# Designing a minibinder against a Yippee domain protein

The starting design is an 85-residue minibinder that rests two strands and a helix against its target, a Yippee domain-containing protein from Streptosporangiales. All structures and outcomes here are computed predictions, untested by experiment.

Target: MTKPETSRARRRQATRIMPAFNGLTLSEPFTCPNCHQHYGQVIQFTYGYVRQIDYEIGDTIVWEFGPPDDEGVPEAGRVYVEAILEGACSHCGRLLPWPRSAFEIELRKDAIVAARPGIHHMTHTREDRWVVAEP

Starting design: MLILRQTLDDDGIAELIFDDEENGRRIIIIVRGNVVTATAEDENGNVLDEDTYILSVEVPPERHIRVGYPAAHWYYRLLQERLRR

Structure prediction before any mutation:
Amino acid sequence: MTKPETSRARRRQATRIMPAFNGLTLSEPFTCPNCHQHYGQVIQFTYGYVRQIDYEIGDTIVWEFGPPDDEGVPEAGRVYVEAILEGACSHCGRLLPWPRSAFEIELRKDAIVAARPGIHHMTHTREDRWVVAEP
Amino acid sequence: MLILRQTLDDDGIAELIFDDEENGRRIIIIVRGNVVTATAEDENGNVLDEDTYILSVEVPPERHIRVGYPAAHWYYRLLQERLRR
């Protein structure tokens, strides 16, 4: 362990907070671009009551406390949510660097209506985990 | 990156180790309770960088491996900027 000066010099910076995640099972497996086999079928996202809840397409987002303790805007007409592939490829073991692992979830009044690969409505910043397109 | 090891022990401590072969380094993610530590090592085991994150909510210990993957994604992106690789 050779980190001598960081503890003295950190100046008690704010703790970096990592959001927790829920899971969403895709309607079809994602095809690995490296080995062309099934990569996996689950993506991870942060929206609603976040406690590793397992969702499927068509499910309704669960809320426990409402904002700001829960993430997002309950009953918003249309929301796009950032998601990322869970895990390394089940066949070849490769973890895809972002943005190749990115997915975008579409919600309508809390119903999960679709998820598709790529970034379509989100900004490129890491601070935006979801965007309200229709209140 | 290629996952080399993924373990979850009886105390709920998860360890994920990745080979970042394109950059000649190893990325190590450890999840213990709400604390995630991320370390980058060179080929000789020397620490190139390390970071610590706090999960915003508690996650059941049996699910700590699932935390390790997004942590690895986050850390990989930060490393690319910090080490310019």
């Amino acid at each position: 362990m050779t980190k001598p000066e960081t503890s003295r010099a950190r100046r008690r910076q704010a703790t970096r907070i990592m959001p927790a995640f829920n899971g969403l099972t895709l309607s079809e497996p994602f095809t690995c671009p490296n080995c062309h086999q099934h990569y996996g079928q689950v993506i991870q996202f942060t929206y609603g009551y976040v406690r590793q809840i397992d969702y499927e397409i068509g499910d309704t987002i669960v809320w426990e406390f409402g904002p700001p303790d829960d993430e997002g805007v309950p009953e918003a007409g249309r929301v796009y949510v950032e998601a990322i592939l869970e895990g390394a490829c089940s066949h070849c073991g490769r973890l895809l660097p972002w943005p190749r692992s990115a997915f975008e979830i579409e919600l309508r009044k809390d119903a999960i209506v679709a998820a598709r690969p790529g970034i379509h409505h989100m900004t490129h910043t890491r601070e935006d985990r979801w965007v309200v397109a229709e209140p | 990156m290629l996952i080399l090891r993924q373990t979850l022990d009886d105390d709920g401590i998860a360890e994920l180790i990745f080979d970042d072969e394109e950059n000649g380094r190893r990325i190590i993610i450890i999840v213990r309770g709400n604390v995630v530590t991320a370390t980058a090592e060179d080929e000789n085991g020397n620490v190139l960088d390390e970071d610590t994150y706090i999960l915003s909510v508690e996650v059941p210990p049996e699910r700590h491996i699932r935390v390790g993957y997004p942590a690895a994604h986050w850390y990989y992106r930060l490393l690319q900027e910090r080490l310019r690789r």

The binder's first strand pairs with the backbone of target G93 and L95. Its fifth strand and the following loop run along target R16 to A20. On the binder's helix, R63 and R66 form salt bridges with an acidic patch made of target D54 and E86. Binder P70, A71 and W74 gather around target M18, while binder H73 meets target I84 and L95. Each trial mutates the reference, meaning the best design so far.

Trial 1. Y53→H/W74→F changes two aromatic residues: Y53 lies against target R16 and M18, and W74 against target M18 and P19. The variant is predicted to keep roughly the affinity of the reference, which stays unchanged. H53 still touches target R16, while F74 finds no lasting partner. Smaller rings seem tolerable at both positions.

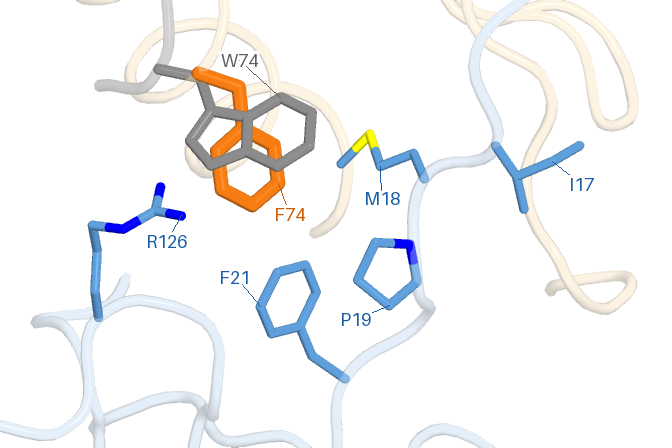
W74→F near target M18 and P19, with the old side chain gray, the new one orange and target residues blue. Dashes in these pictures mark polar contacts in a single prediction; the discussion ignores those that don't recur across predictions.

Trial 2. In E50→L/S56→R/V59→G/A71→E, the original E50 has no stable contact, S56 hydrogen-bonds to target M18 and A20, V59 touches target Q52, and A71 touches target M18. According to the structural model, these mutations greatly decrease binding, and they are dropped. The variant cannot be placed reliably, so its contacts are unknown. Forcing a charged glutamate against methionine, or losing the serine's hydrogen bond, could plausibly contribute.

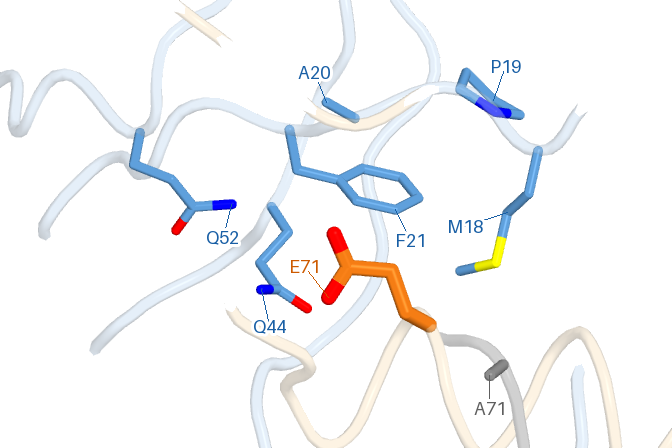
A71→E, with the variant laid onto the earlier design's pose, near target M18, P19 and F21.

Trial 3. N46→E/A72→I changes a loop residue with no stable target contact and a helix alanine that only grazes target L95. It seems that the pair, placed in the reference, is favorable to predicted binding, and the variant becomes the new reference. I72 now packs against target L95, while E46 remains unengaged. The likelier contributor is isoleucine, whose larger hydrocarbon side chain can close the gap to the leucine.

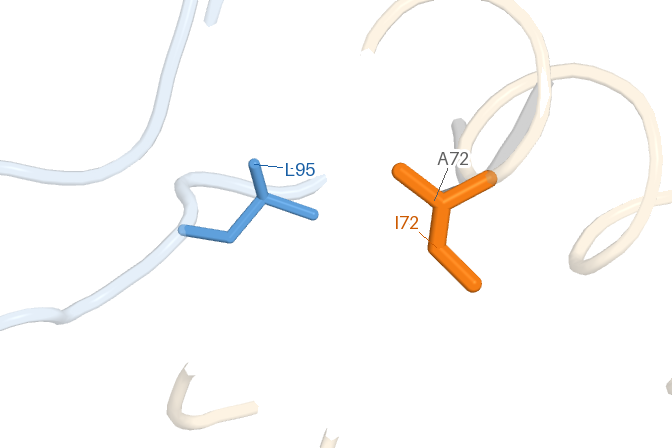
A72→I beside target L95.

Trial 4. I3→T/V59→I/Y69→W/I72→Q alters I3, which meets target A88 and G93, and V59, beside target Q52. Binder Y69 covers target G87, A88 and L95, sharing that leucine with I72. The variant is expected to lose affinity and is set aside. I59 keeps its partner and W69 lies on target E86 and G87, but T3 and Q72 disengage, and the first strand loses its backbone pairing. Polar side chains probably suit this hydrophobic patch poorly.

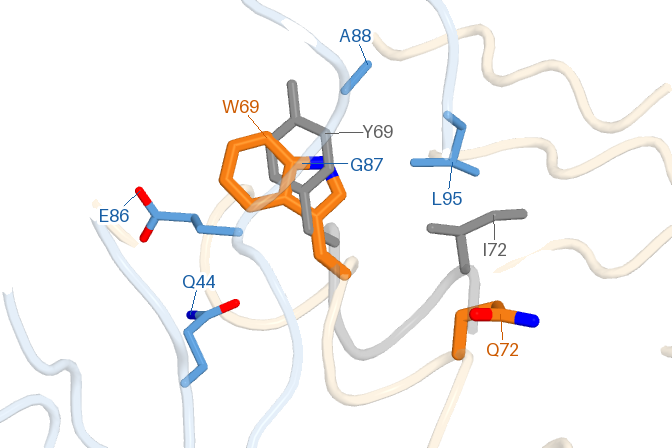
Y69→W/I72→Q near target E86, G87, A88 and L95.

Trial 5. D49→W/T52→W puts tryptophans on the fifth strand, where D49 has no lasting contact and T52 brushes target R12 and R16. In the structural model, the pair decreases binding, so the reference stands. W49 finds no partner and W52 only skims target Q13. These contacts do not explain the loss, though exposed aromatic bulk may be a liability.

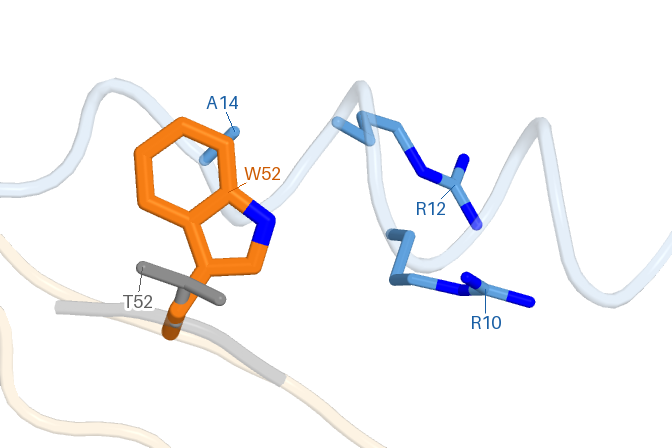
T52→W near target R10, R12 and A14.

Trial 6. M1→G/Y53→E/S56→I replaces M1, on target L95, Y53, on target R16, and S56, bonded to the backbone of target M18 and A20. The combination appears strongly unfavorable to predicted binding and is discarded. G1 keeps its backbone bond, but the binder shifts: E53 meets target I17, I56 comes away, and binder I54 loses its bond to target R16. Serine may help hold this segment in register through a hydroxyl that isoleucine lacks.

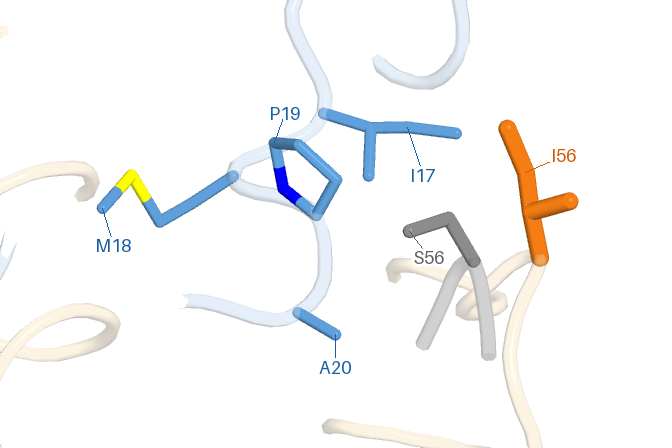
S56→I beside target I17, M18, P19 and A20.

Trial 7. In D51→E/H73→Y/R82→L, D51 lightly touches target R16 in the reference, H73 rests on target I84 and L95, and R82 has no stable partner. The variant is predicted to lose affinity and is not kept. Yet E51 forms a salt bridge with target R16, and Y73 keeps the old packing while reaching target S101 and the backbone of target L96. The added contacts leave the loss unexplained.

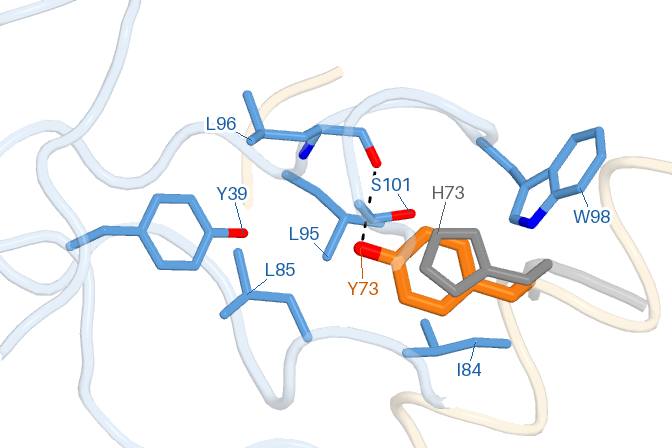
H73→Y among target I84, L95, L96 and S101.

Trial 8. E21→I/R66→Q/R82→K changes E21, salt-bridged to target R94, R66, salt-bridged to target D54 and E86, and the unengaged R82. According to the model, the set increases binding, and it enters the reference. I21 and K82 make no lasting contact. Q66 keeps the backbone bond to target Q44, hydrogen-bonds to target E86 and, along with binder V67, packs against target F21. This may offset the lost salt bridges, which often contribute little when exposed to water, but no single mutation can be credited.

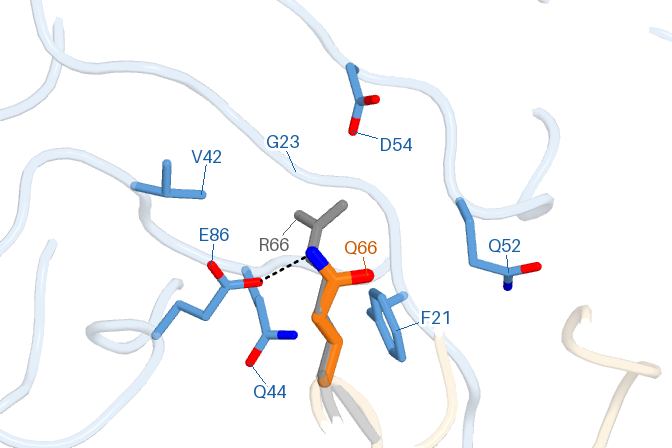
R66→Q among target F21, Q44, D54 and E86.

Trial 9. L2→Q/F18→Y/Y53→V/Y69→M alters L2, on target G93 and R94, F18, on target L95, Y53, on target R16, and Y69, on target E86 and G87. Placed in the reference, the set seems highly unfavorable to modelled binding and is rejected. Most contacts survive, and Q2 adds a bond to the backbone of target C92, although binder P70 leaves target M18. So small a rearrangement does not readily explain so large a loss.

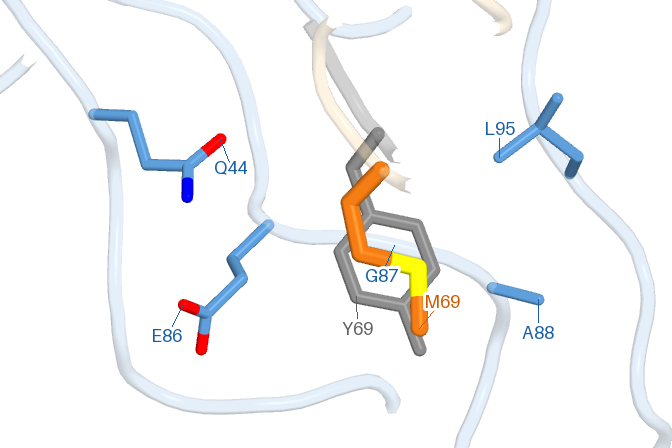
Y69→M near target E86, G87 and A88.

Trial 10. F18→P/I54→M/E58→Y/R77→L changes F18, on target L95, and I54, which touches target I17 and pairs with the neighboring backbone. Binder E58 grazes target Q52, and R77 sits near the like-charged target R126. The variant is expected to lose a great deal of affinity and is dropped. M54 keeps its backbone bonds, Y58 stays peripheral and L77 touches target R126, but P18 and the backbone of binder M1 release target L95. Proline lacks an amide hydrogen and may disrupt the binder's sheet.

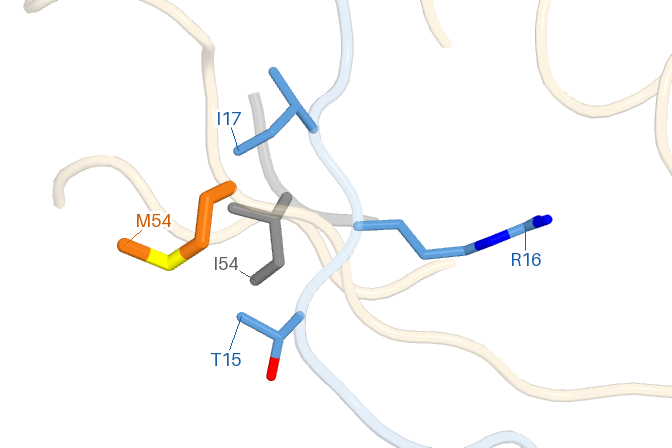
I54→M beside target T15, R16 and I17.

Trial 11. Y53→F/V57→I/Q66→R/P70→R changes Y53, on target R16, V57, on target R51, Q66, bonded to target Q44 and E86, and P70, on target M18, F21 and Q44. The structural model indicates increased binding, and this variant becomes the reference. F53 keeps its contact, I57 also reaches target A20, and R66 recovers its salt bridges. R70 preserves the proline's packing and adds a hydrogen bond to target T46. Arginine's long stem and polar tip plausibly suit this mixed surface, though the credit cannot be divided.

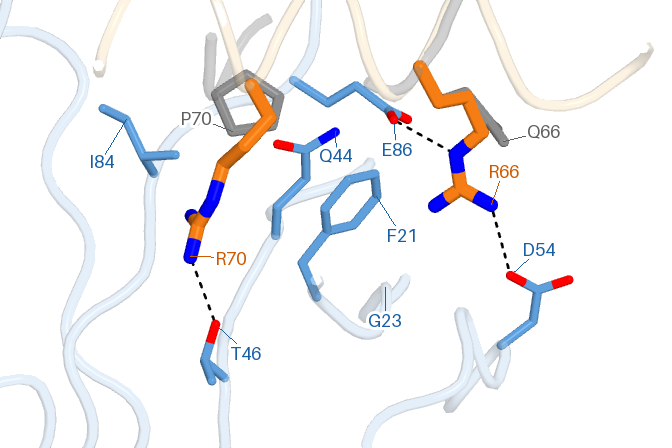
Q66→R/P70→R among target F21, Q44, T46, D54 and E86.

Trial 12. I54→T/V59→I/W74→I/Q80→E replaces I54, on target I17, V59, on target Q52, W74, on target M18 and P19, and the unengaged Q80. The set seems largely inconsequential for predicted binding, so the reference stays. T54 loses its packing but keeps both backbone bonds, I59 and I74 still touch target Q52 and M18 respectively, and E80 remains free. Backbone pairing probably matters more than the side chain at binder position 54.

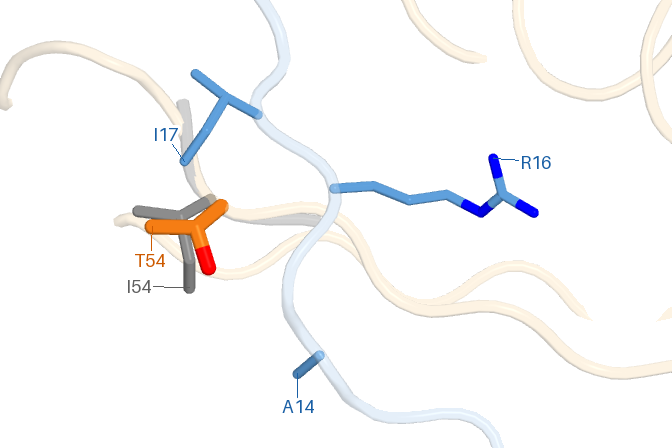
I54→T beside target A14, R16 and I17.

Trial 13. R70→N/A71→S changes R70, which stretches across target M18, F21 and Q44 to T46, and A71, on target M18. The variant is predicted to lose affinity and is not carried forward. N70 hydrogen-bonds to target Q44 but no longer reaches target M18 or T46, while S71 stays against the methionine. Lost packing at position 70 or a hydroxyl beside a nonpolar partner could be responsible.

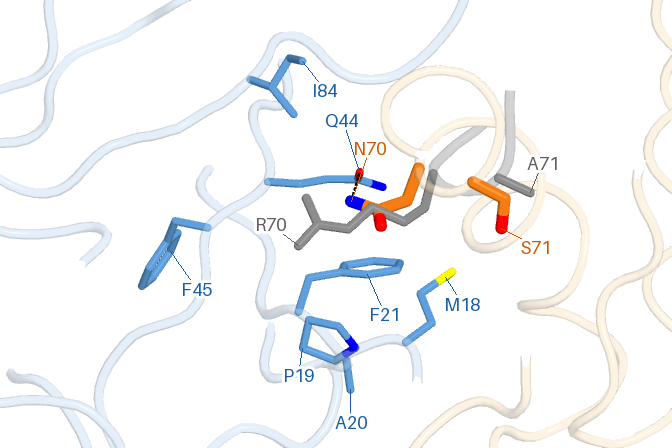
R70→N/A71→S near target M18, F21 and Q44.

Trial 14. L55→F/R70→E/A71→G/I72→L changes the same two helix residues beside target M18, plus L55, on target A20, and I72, on target L95. According to the model, binding decreases sharply, and the reference is retained. F55 spreads over target M18 to F21 and Q52, but E70 misses target T46, and G71 and L72 scarcely reach their partners. Binder R66 also loses its bond to target Q44. The helix probably seats less well, and flexible glycine may destabilize it.

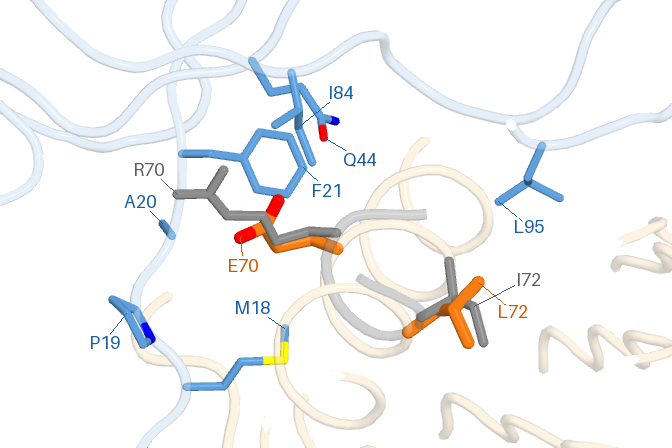
R70→E/I72→L near target M18, F21, Q44 and L95.

Trial 15. F53→Q/R66→G replaces the ring on target R16 and the arginine that touches target F21 and bridges to target D54 and E86. The pair appears very unfavorable to computed binding and is discarded. Q53 rests on target R16 and M18, while G66 keeps only its backbone bond to target Q44. Since glutamine served at position 66, the likely cost there is lost packing and helix stability more than lost charge.

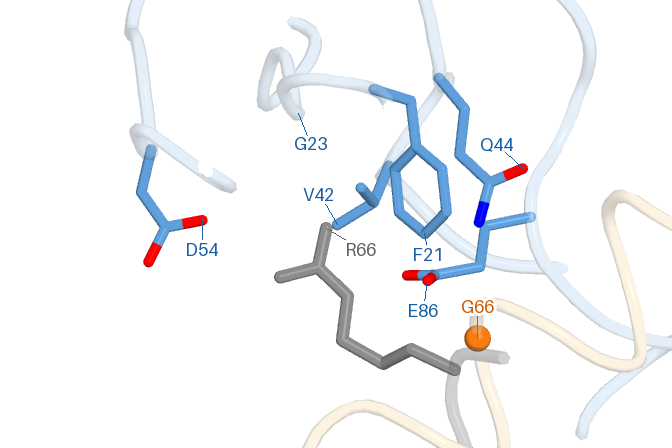
R66→G among target F21, Q44, D54 and E86.

Trial 16. L2→Y/R70→S/W74→L alters L2, on target G93, R70, spanning target M18, F21, Q44 and T46, and W74, on target M18 and P19. The variant is expected to lose affinity and is set aside. Y2 gains a hydrogen bond to target N34, and L74 still touches target M18. S70 bonds to target Q44 but gives up target M18 and T46, as asparagine did. Smaller residues were tolerated at position 74, making the short serine the likelier cause.

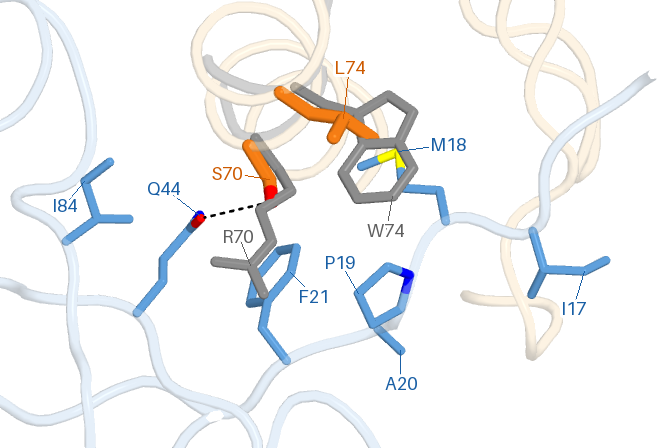
R70→S/W74→L near target M18, P19, F21 and Q44.

Trial 17. R63→K/A71→L changes R63, which hydrogen-bonds to target Q52 and forms a salt bridge with target D54, and A71, on target M18. In the structural model, the pair decreases binding, so the reference holds. K63 keeps the hydrogen bond but loses the bridge, and L71 remains on the methionine. Either the missing bridge or crowding by leucine could account for this.

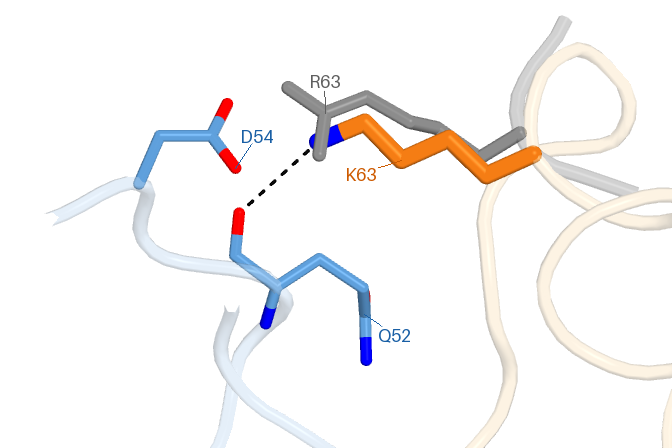
R63→K beside target Q52 and D54.

Trial 18. F53→Y/R63→Q adds a hydroxyl to the ring on target R16 and replaces the arginine bonded to target Q52 and D54. The pair seems to matter little for predicted binding, and the reference is unchanged. Y53 only brushes target R16 and M18, and Q63 touches target Q52 with neither polar bond. The salt bridge thus looks dispensable, which points toward A71→L as the trouble in trial 17.

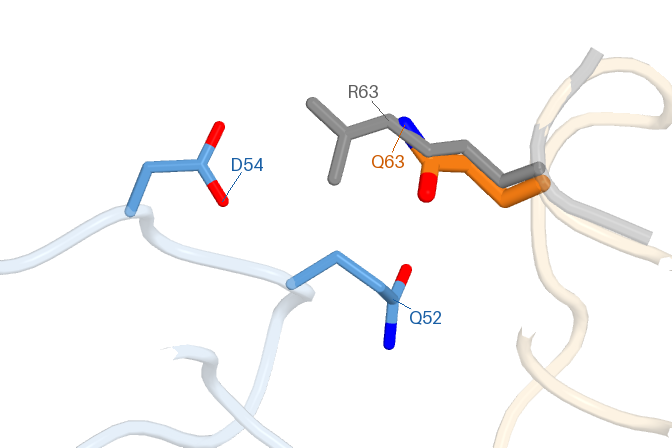
R63→Q beside target Q52 and D54.

The best design overall comes from trial 11. It carries E21→I/N46→E/Y53→F/V57→I/P70→R/A72→I/R82→K, with R66 restored. Its interface is modelled with confidence, and it is predicted to bind far better than the start.

Final design: MLILRQTLDDDGIAELIFDDIENGRRIIIIVRGNVVTATAEDENGEVLDEDTFILSIEVPPERHIRVGYRAIHWYYRLLQEKLRR

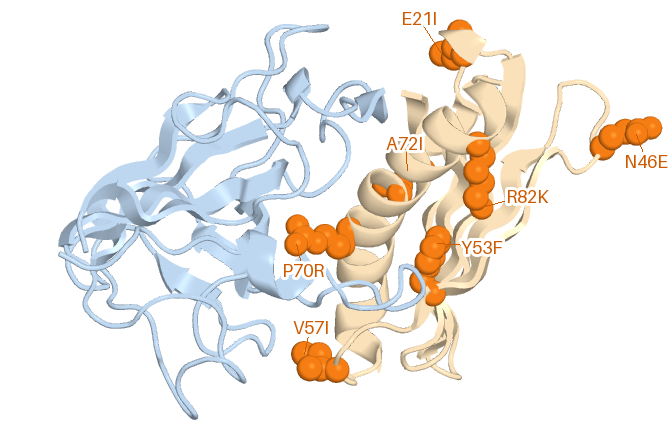
The final complex, with the target pale blue, the binder pale orange and side chains that differ from the start as orange spheres.

The predictions favor a binder that pairs with the target's backbone at two sites and seats its helix closely, although grouped mutations make each positional preference an inference. Binder M1 and I3 hold target L95 and G93, with hydrophobic I3 and F18 adding packing. Binder I54 and S56 hold the stretch from target R16 to A20, where the small serine hydroxyl is favored, along with an aromatic ring at binder position 53.

On the helix, the predictions favor a long polar residue, arginine or glutamine, at 66 for target F21 and E86, and arginine at 70 to reach target T46. They also favor keeping tyrosine at 69, a small alanine at 71 against target M18, and isoleucine at 72 against target L95. Binder positions 54, 63 and 74 appear more forgiving. The predictions argue against proline in the sheet, glycine in the helix, shorter polar residues at 70, polar groups at 3, 71 or 72, and bulk that has nothing to pack against.